# Reading a nanobody interface on a DUF59 protein

The target is a DUF59 domain-containing protein from Bacteroidota, possibly one domain of a longer chain. The binder is a 119-residue nanobody.

Target sequence: MIEPKSDIEKDILLALQQVFDPEIPVNIYELGLIYGLEVDKANNVLVTMTLTSPNCPAADQLVEDVKSAVEDVPKVADVDIKIVFEPEWSMKMMSEAALLELGML

Starting nanobody: QVKLQESGGGLVQPGESLTLSCAVSVRSFRVLVLGWYRQAPGKQREMVASINNDGRTKYLDSVKGRFTVSRDNTKNTVKLQMNSLKPEDTAIYYCNALLPSDDSLRSYWGQGTQVTVSS

This is the structural model for those sequences.
């Protein structure tokens, strides 16, 4: 799980918790889809994230939802989303709270 | 694999009730996380209700108190009881199953059933 190092990063991570996976009823932060968060001096944001499957047909919509959620955070300038598939996502990346919520613990 | 088939959709008047049913063909029904999603024309598909293997449920805020999801592990079915239906509930309703396997989750969908609430 990514931990915030600044107030703006905390606000971004909270915004990401409002974005849900289109097929799993868990927000993408608790699902473990966020691999990296970089904020530069000008408050340009790079979110590095993955998908639960490389063949997800709703990937474009999810990326748009992530971008919109982060853009709505105060003081955030430009937002870029980078999709990666390494490391491959697995259920081990889910928070304990998410696993309990789905009945998988 | 997992096969899902919805039934129970139809045309109703506001304030009426419908029960959707989803028959799930799978070896291990008890491990599934089951859910109902809906998609209205021109809108994104949204989660309506989910029920995990322990019977714990979640609901979309706008349907809380009106809709109830339940599962029958003997008949391998999941149902959505929809009471006090409103025109805003008009959509295609899809049954969904999440199958955990080792480190992965696989998502399976039914074909959908139309629910129309007339004005």

The site joins the target's loop from P22 to P25 with its C-terminal region, from W89 to M104. It mixes hydrophobic side chains (I24, W89, M91, L102, M104) with charged ones (E23, K92, E101). Numbering runs sequentially along each chain and follows no antibody scheme.

All structures and binding effects here are computed predictions rather than laboratory measurements. Each step makes two nanobody mutations in the incumbent, the best design so far.

## Step 1: R56->I and S104->P

Would R56->I with S104->P be expected to mature affinity? No, predicted affinity erodes.

In the nanobody, R56 of CDR2 grazes target L100 and E101, and S104 of CDR3 grazes target M91. The variant has no reliable docking arrangement, which such faint contacts hardly explain. Proline may distort CDR3, but neither mutation is tested alone.

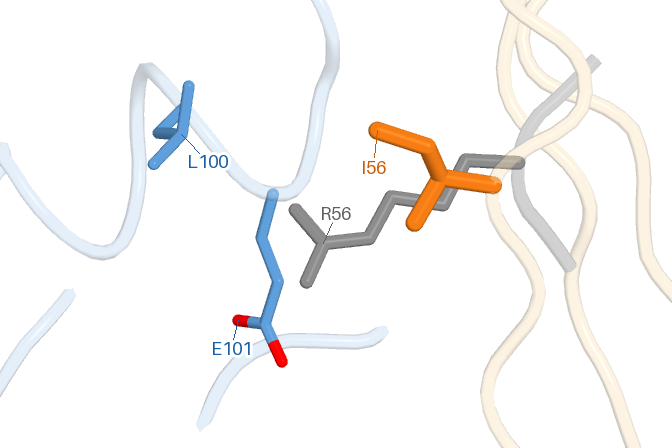
R56->I near target L100 and E101, with the old side chain gray, the new one orange and target residues blue. These views use one predicted model apiece and draw its polar contacts as dashes; the text counts only contacts that most of the models share.

## Step 2: L105->T and S107->N

Is the L105->T, S107->N variant predicted to be the better binder? No, it is predicted to be far worse.

Both positions lie in CDR3. L105 nestles among target I24, W89, M91 and M104, while S107 rests against target E23. The model cannot place the variant with confidence. Threonine, smaller and more polar than leucine, plausibly leaves that hydrophobic pocket poorly filled.

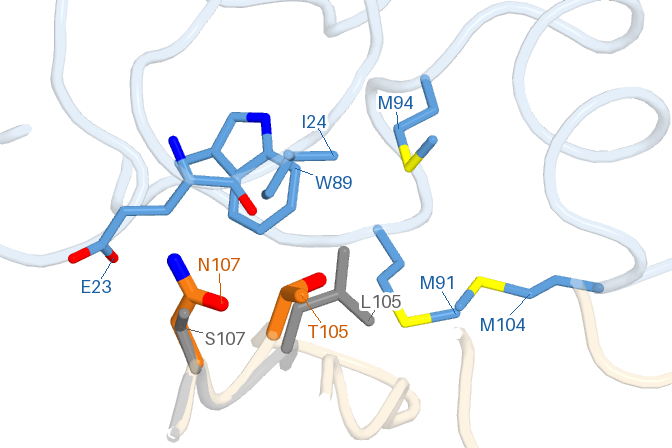
L105->T and S107->N laid onto the incumbent's pose, near target E23, I24, W89, M91 and M104.

## Step 3: R56->E and L105->Y

Would R56->E with L105->Y be expected to raise or lower binding? Lower it, most likely by a lot.

No dependable pose emerges. Tyrosine brings a broad ring and a hydroxyl to the pocket that leucine occupies, and glutamate puts negative charge near target E101. Either could be responsible.

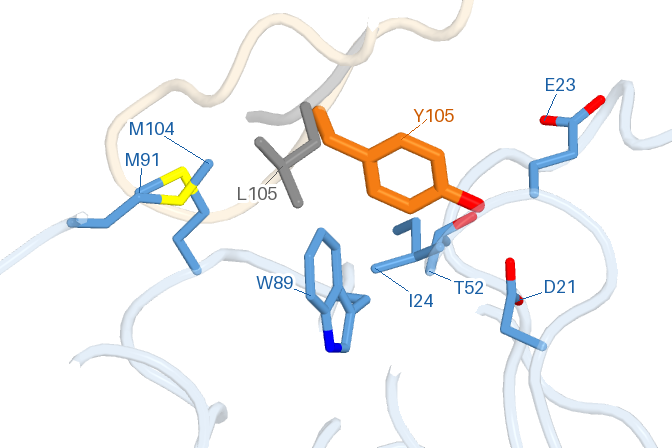
L105->Y laid onto the incumbent's pose, near target E23, I24, W89, M91 and M104.

## Step 4: D103->E and L105->I

In which direction do D103->E and L105->I shift predicted affinity? Neither; it stays about level, and the incumbent remains.

Isoleucine touches the same four target residues as leucine, suggesting that the pocket accepts a similarly sized aliphatic group. In CDR3, E103 keeps aspartate's salt bridge to target K92 and backbone hydrogen bond to M91. It loses contact with target S90, and the nanobody's framework W109 loses its hydrogen bond to target E23.

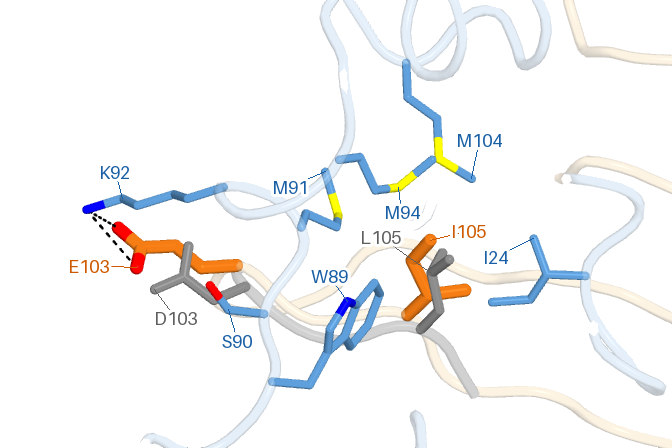
L105->I and D103->E beside target I24, W89, S90, M91, K92 and M104.

## Step 5: S104->N and L105->T

Would S104->N with L105->T count as affinity maturation? No, computed affinity falls steeply.

The binding geometry becomes uncertain. Threonine at nanobody position 105 now accompanies a large loss with two different partners. Since S104 only brushes target M91, weaker filling of the pocket is the likelier cause.

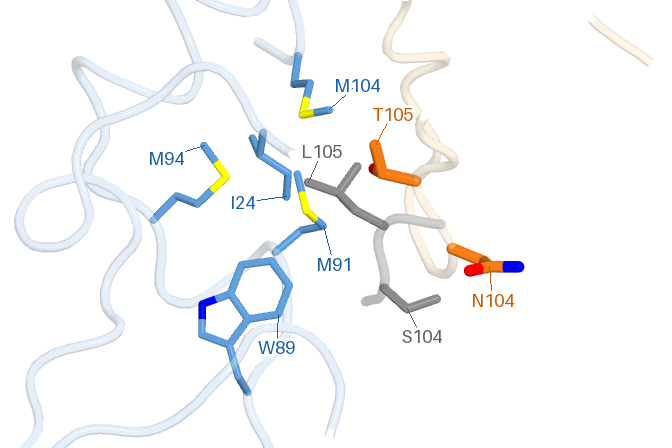
L105->T and S104->N near target I24, W89, M91, M94 and M104.

## Step 6: V33->P and L105->W

Is the variant with V33->P and L105->W predicted to bind better? No, it is predicted to bind worse.

V33 in CDR1 lies against target L102, and the variant has no trustworthy pose. Proline may disturb the backbone there. Tryptophan is hydrophobic but may be too bulky for the space leucine fills.

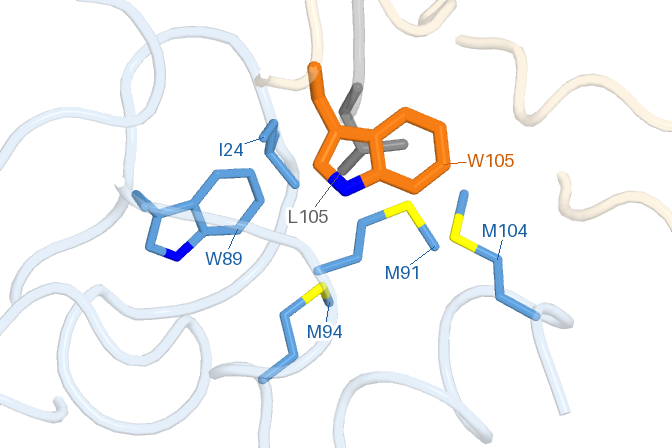
L105->W laid onto the incumbent's pose, among target I24, W89, M91, M94 and M104.

## Step 7: R56->L and L105->K

Should R56->L with L105->K raise or lower expected binding? Lower it, and sharply.

The complex is left unresolved. Leucine removes a charge at the edge of the site, while lysine brings one into the hydrophobic pocket. Burying a charge is usually costly, making lysine the stronger suspect.

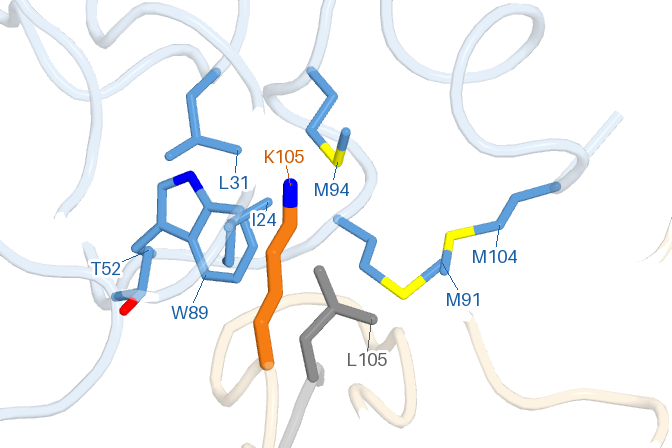
L105->K laid onto the incumbent's pose, near target I24, L31, W89, M91 and M104.

## Step 8: N52->D and D102->K

Which way do N52->D and D102->K move predicted affinity? Downward, by a wide margin.

N52 in CDR2 hydrogen-bonds to the backbone of target E101 and leans on target L102, whereas D102 in CDR3 only skims target M91. The variant finds no convincing placement. Aspartate lacks asparagine's side-chain hydrogen-bond donor and adds negative charge near E101, which may explain the loss.

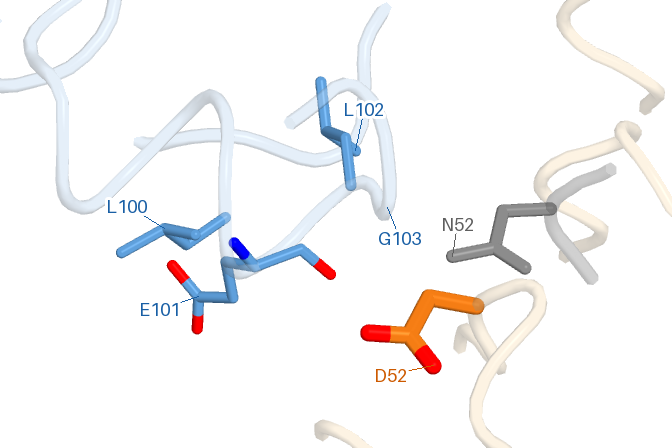
N52->D beside target L100, E101, L102 and G103.

## Step 9: N53->T and K58->T

Would N53->T with K58->T be expected to mature affinity? Yes, predicted affinity rises greatly, and this variant becomes the incumbent.

Both sit in CDR2. T53 keeps asparagine's hydrogen bond to the backbone of target G103, with less packing. K58 has a salt bridge to target E101 and a hydrogen bond to the backbone of target P25, but T58 makes no lasting contact. These losses do not explain the gain, though they show that the design can do without that salt bridge.

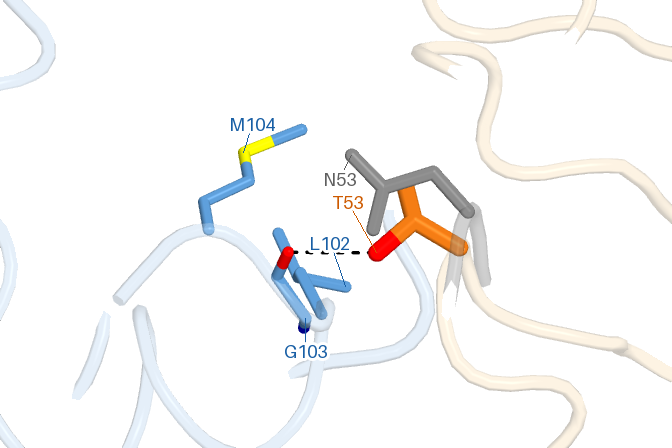
N53->T beside target L102, G103 and M104.

## Step 10: N52->D and D103->G

Is the N52->D, D103->G variant predicted to beat the new incumbent? No, it is predicted to be much worse.

Its position on the target is uncertain. Glycine cannot form the salt bridge to target K92, but N52->D is shared with step 8. That repetition points toward the aspartate near target E101.

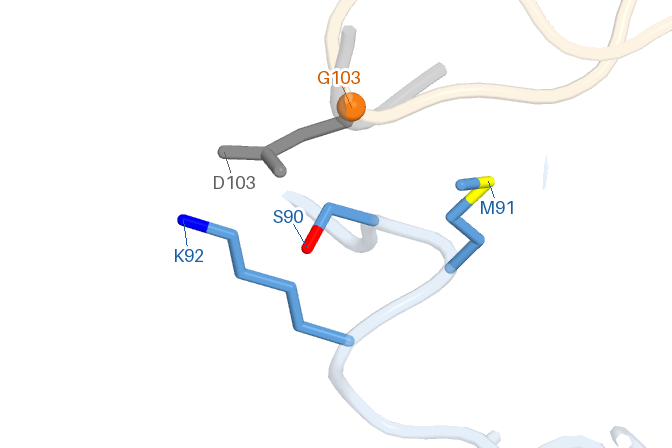
D103->G near target S90, M91 and K92.

## Step 11: L98->M and D103->L

Would L98->M with D103->L likely raise or lower binding? The prediction lowers it substantially.

L98 in CDR3 sits against target I24, and D103 pairs with target K92. No credible pose results. Methionine lengthens one side chain, while leucine puts a bulky nonpolar group beside a charge. Their effects cannot be separated.

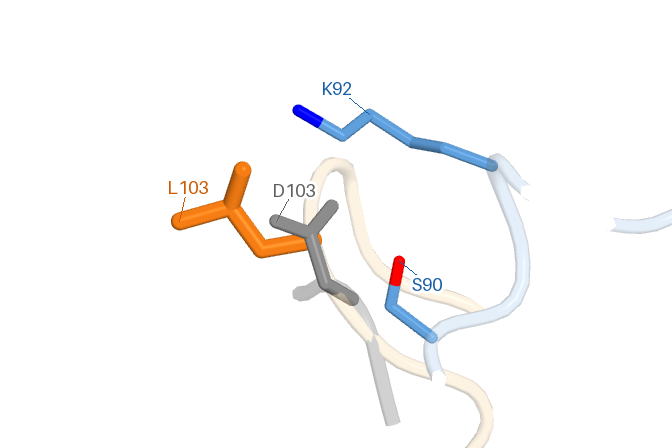
D103->L near target S90 and K92.

## Step 12: V33->I and S104->T

In which direction do V33->I and S104->T shift modelled affinity? Downward.

I33 keeps valine's contact with target L102 and also reaches target M104. The nanobody's T104 lightly brushes target T52, W89 and M91. However, its D103 stops packing against target K92, and its S107 loses a hydrogen bond that the incumbent makes to target E23. Added contact in one place may come at a cost elsewhere.

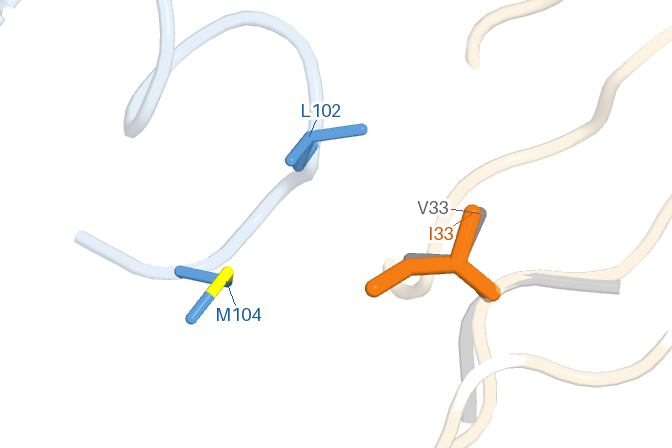
V33->I beside target L102 and M104.

## Step 13: P100->L and S107->T

Would P100->L with S107->T be considered affinity-maturing? No, predicted affinity declines.

P100 in CDR3 touches target M91 and M104, but leucine retains only M91. T107 preserves serine's interactions with target E23. Elsewhere, nanobody L32 and L98 gain contacts with target M104 and L102, while Y37, S50 and N52 lose contacts with target E23, P25 and L102, respectively. Removing proline's rigidity may shift how the nanobody sits.

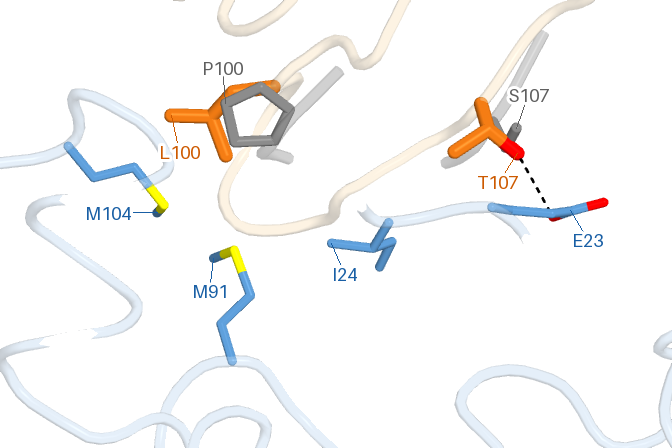
P100->L and S107->T near target E23, I24, M91 and M104.

## Step 14: L98->V and S104->L

Is the L98->V, S104->L variant predicted to be the better binder? Yes, it is predicted better and becomes the incumbent.

V98 still meets target I24, and L104 only grazes target W89 and M91. Nanobody L105 now also reaches target M94, T53 regains packing against target G103, and S107's hydrogen bond moves to the backbone of target E23. Nanobody Y37 loses its bond to that backbone, and D103 its packing on target K92. CDR3 may settle more snugly, though neither mutation can claim the gain alone.

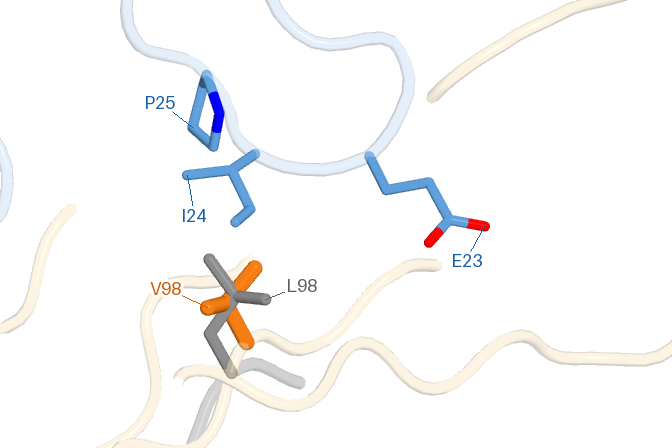
L98->V beside target E23, I24 and P25.

## Step 15: R106->Y and S107->A

Would R106->Y with S107->A be expected to raise or lower binding? Raise it, most likely, so both mutations join the incumbent.

Neither arginine nor tyrosine at CDR3 position 106 makes persistent target contact. A107 stays against target E23 but gives up serine's hydrogen bond, and N96 of CDR3 now bonds to the E23 backbone instead. Nanobody T53 loses its packing on target G103. This exchange does not clearly account for the improvement.

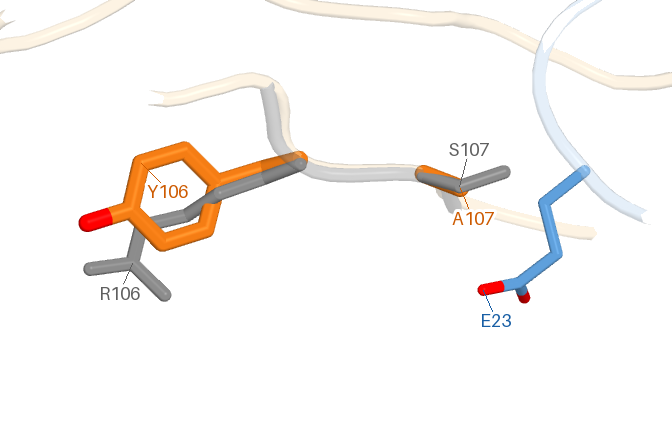
S107->A and R106->Y, shown with target E23.

## Step 16: S50->G and L105->K

Which way do S50->G and L105->K move computed affinity? Steeply downward.

The variant cannot be docked convincingly. Glycine removes the CDR2 side chain resting on target P25, and lysine again introduces charge into the hydrophobic pocket, which now includes target M94. The echo of step 7 implicates lysine without clearing glycine.

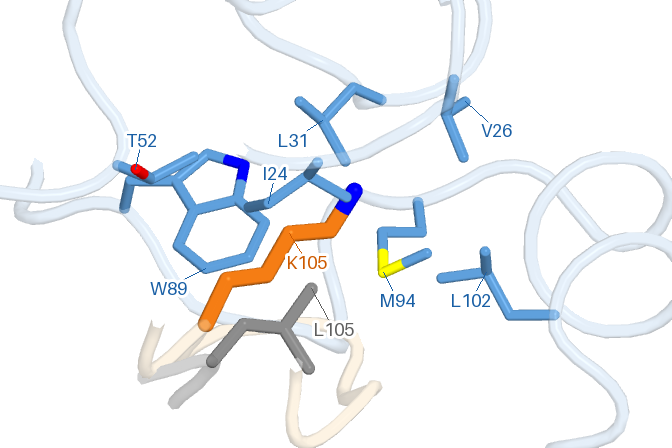
L105->K laid onto the incumbent's pose, near target I24, V26, L31, W89, M94 and L102.

## Step 17: N96->Q and D103->G

Would N96->Q with D103->G be expected to mature affinity? No, predicted affinity stays about flat, and the incumbent stands.

Q96 keeps the hydrogen bond to the target's E23 backbone. The nanobody's G103 loses the salt bridge to target K92 but retains the backbone bond to M91, while T53 regains packing on the target's G103. The salt bridge thus looks dispensable here, strengthening the case against N52->D in step 10.

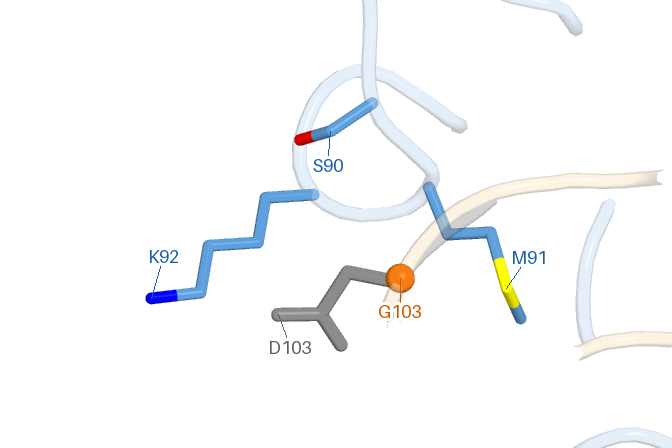
D103->G beside target S90, M91 and K92.

## What this target wants

The best design comes from step 15 and carries N53->T, K58->T, L98->V, S104->L, R106->Y and S107->A. It is predicted to bind far better than the start, with a confidently modelled interface.

Final nanobody: QVKLQESGGGLVQPGESLTLSCAVSVRSFRVLVLGWYRQAPGKQREMVASINTDGRTTYLDSVKGRFTVSRDNTKNTVKLQMNSLKPEDTAIYYCNAVLPSDDLLYAYWGQGTQVTVSS

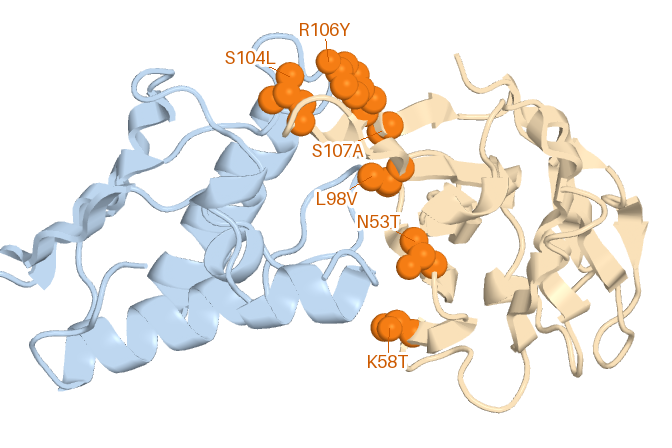
The final complex, with the target pale blue, the nanobody pale orange and side chains that differ from the start as orange spheres.

The predictions favor a medium-sized aliphatic side chain, leucine or isoleucine, at nanobody position 105, amid target I24, W89, M91, M94 and M104. Around it, they favor nanobody V98 against target I24, P100 against target M91 and M104, and V33 against target L102.

The favored polar contacts largely engage the target's backbone. Nanobody N52 bonds to target E101, T53 to G103, an amide side chain at 96 to E23, and the backbone at 103 to M91. Position 103 can be acidic or glycine, and neither the target's K92 nor its E101 appears to need a salt bridge. Nanobody A107 and W109 flank target E23, S50 rests on target P25, and framework Q44 reaches target Q61 and D65.

The predictions argue most strongly against threonine, lysine or aromatic rings at nanobody position 105 and aspartate at 52, and more tentatively against replacing V33 or P100. Because every mutation comes with a partner, these preferences remain inferences.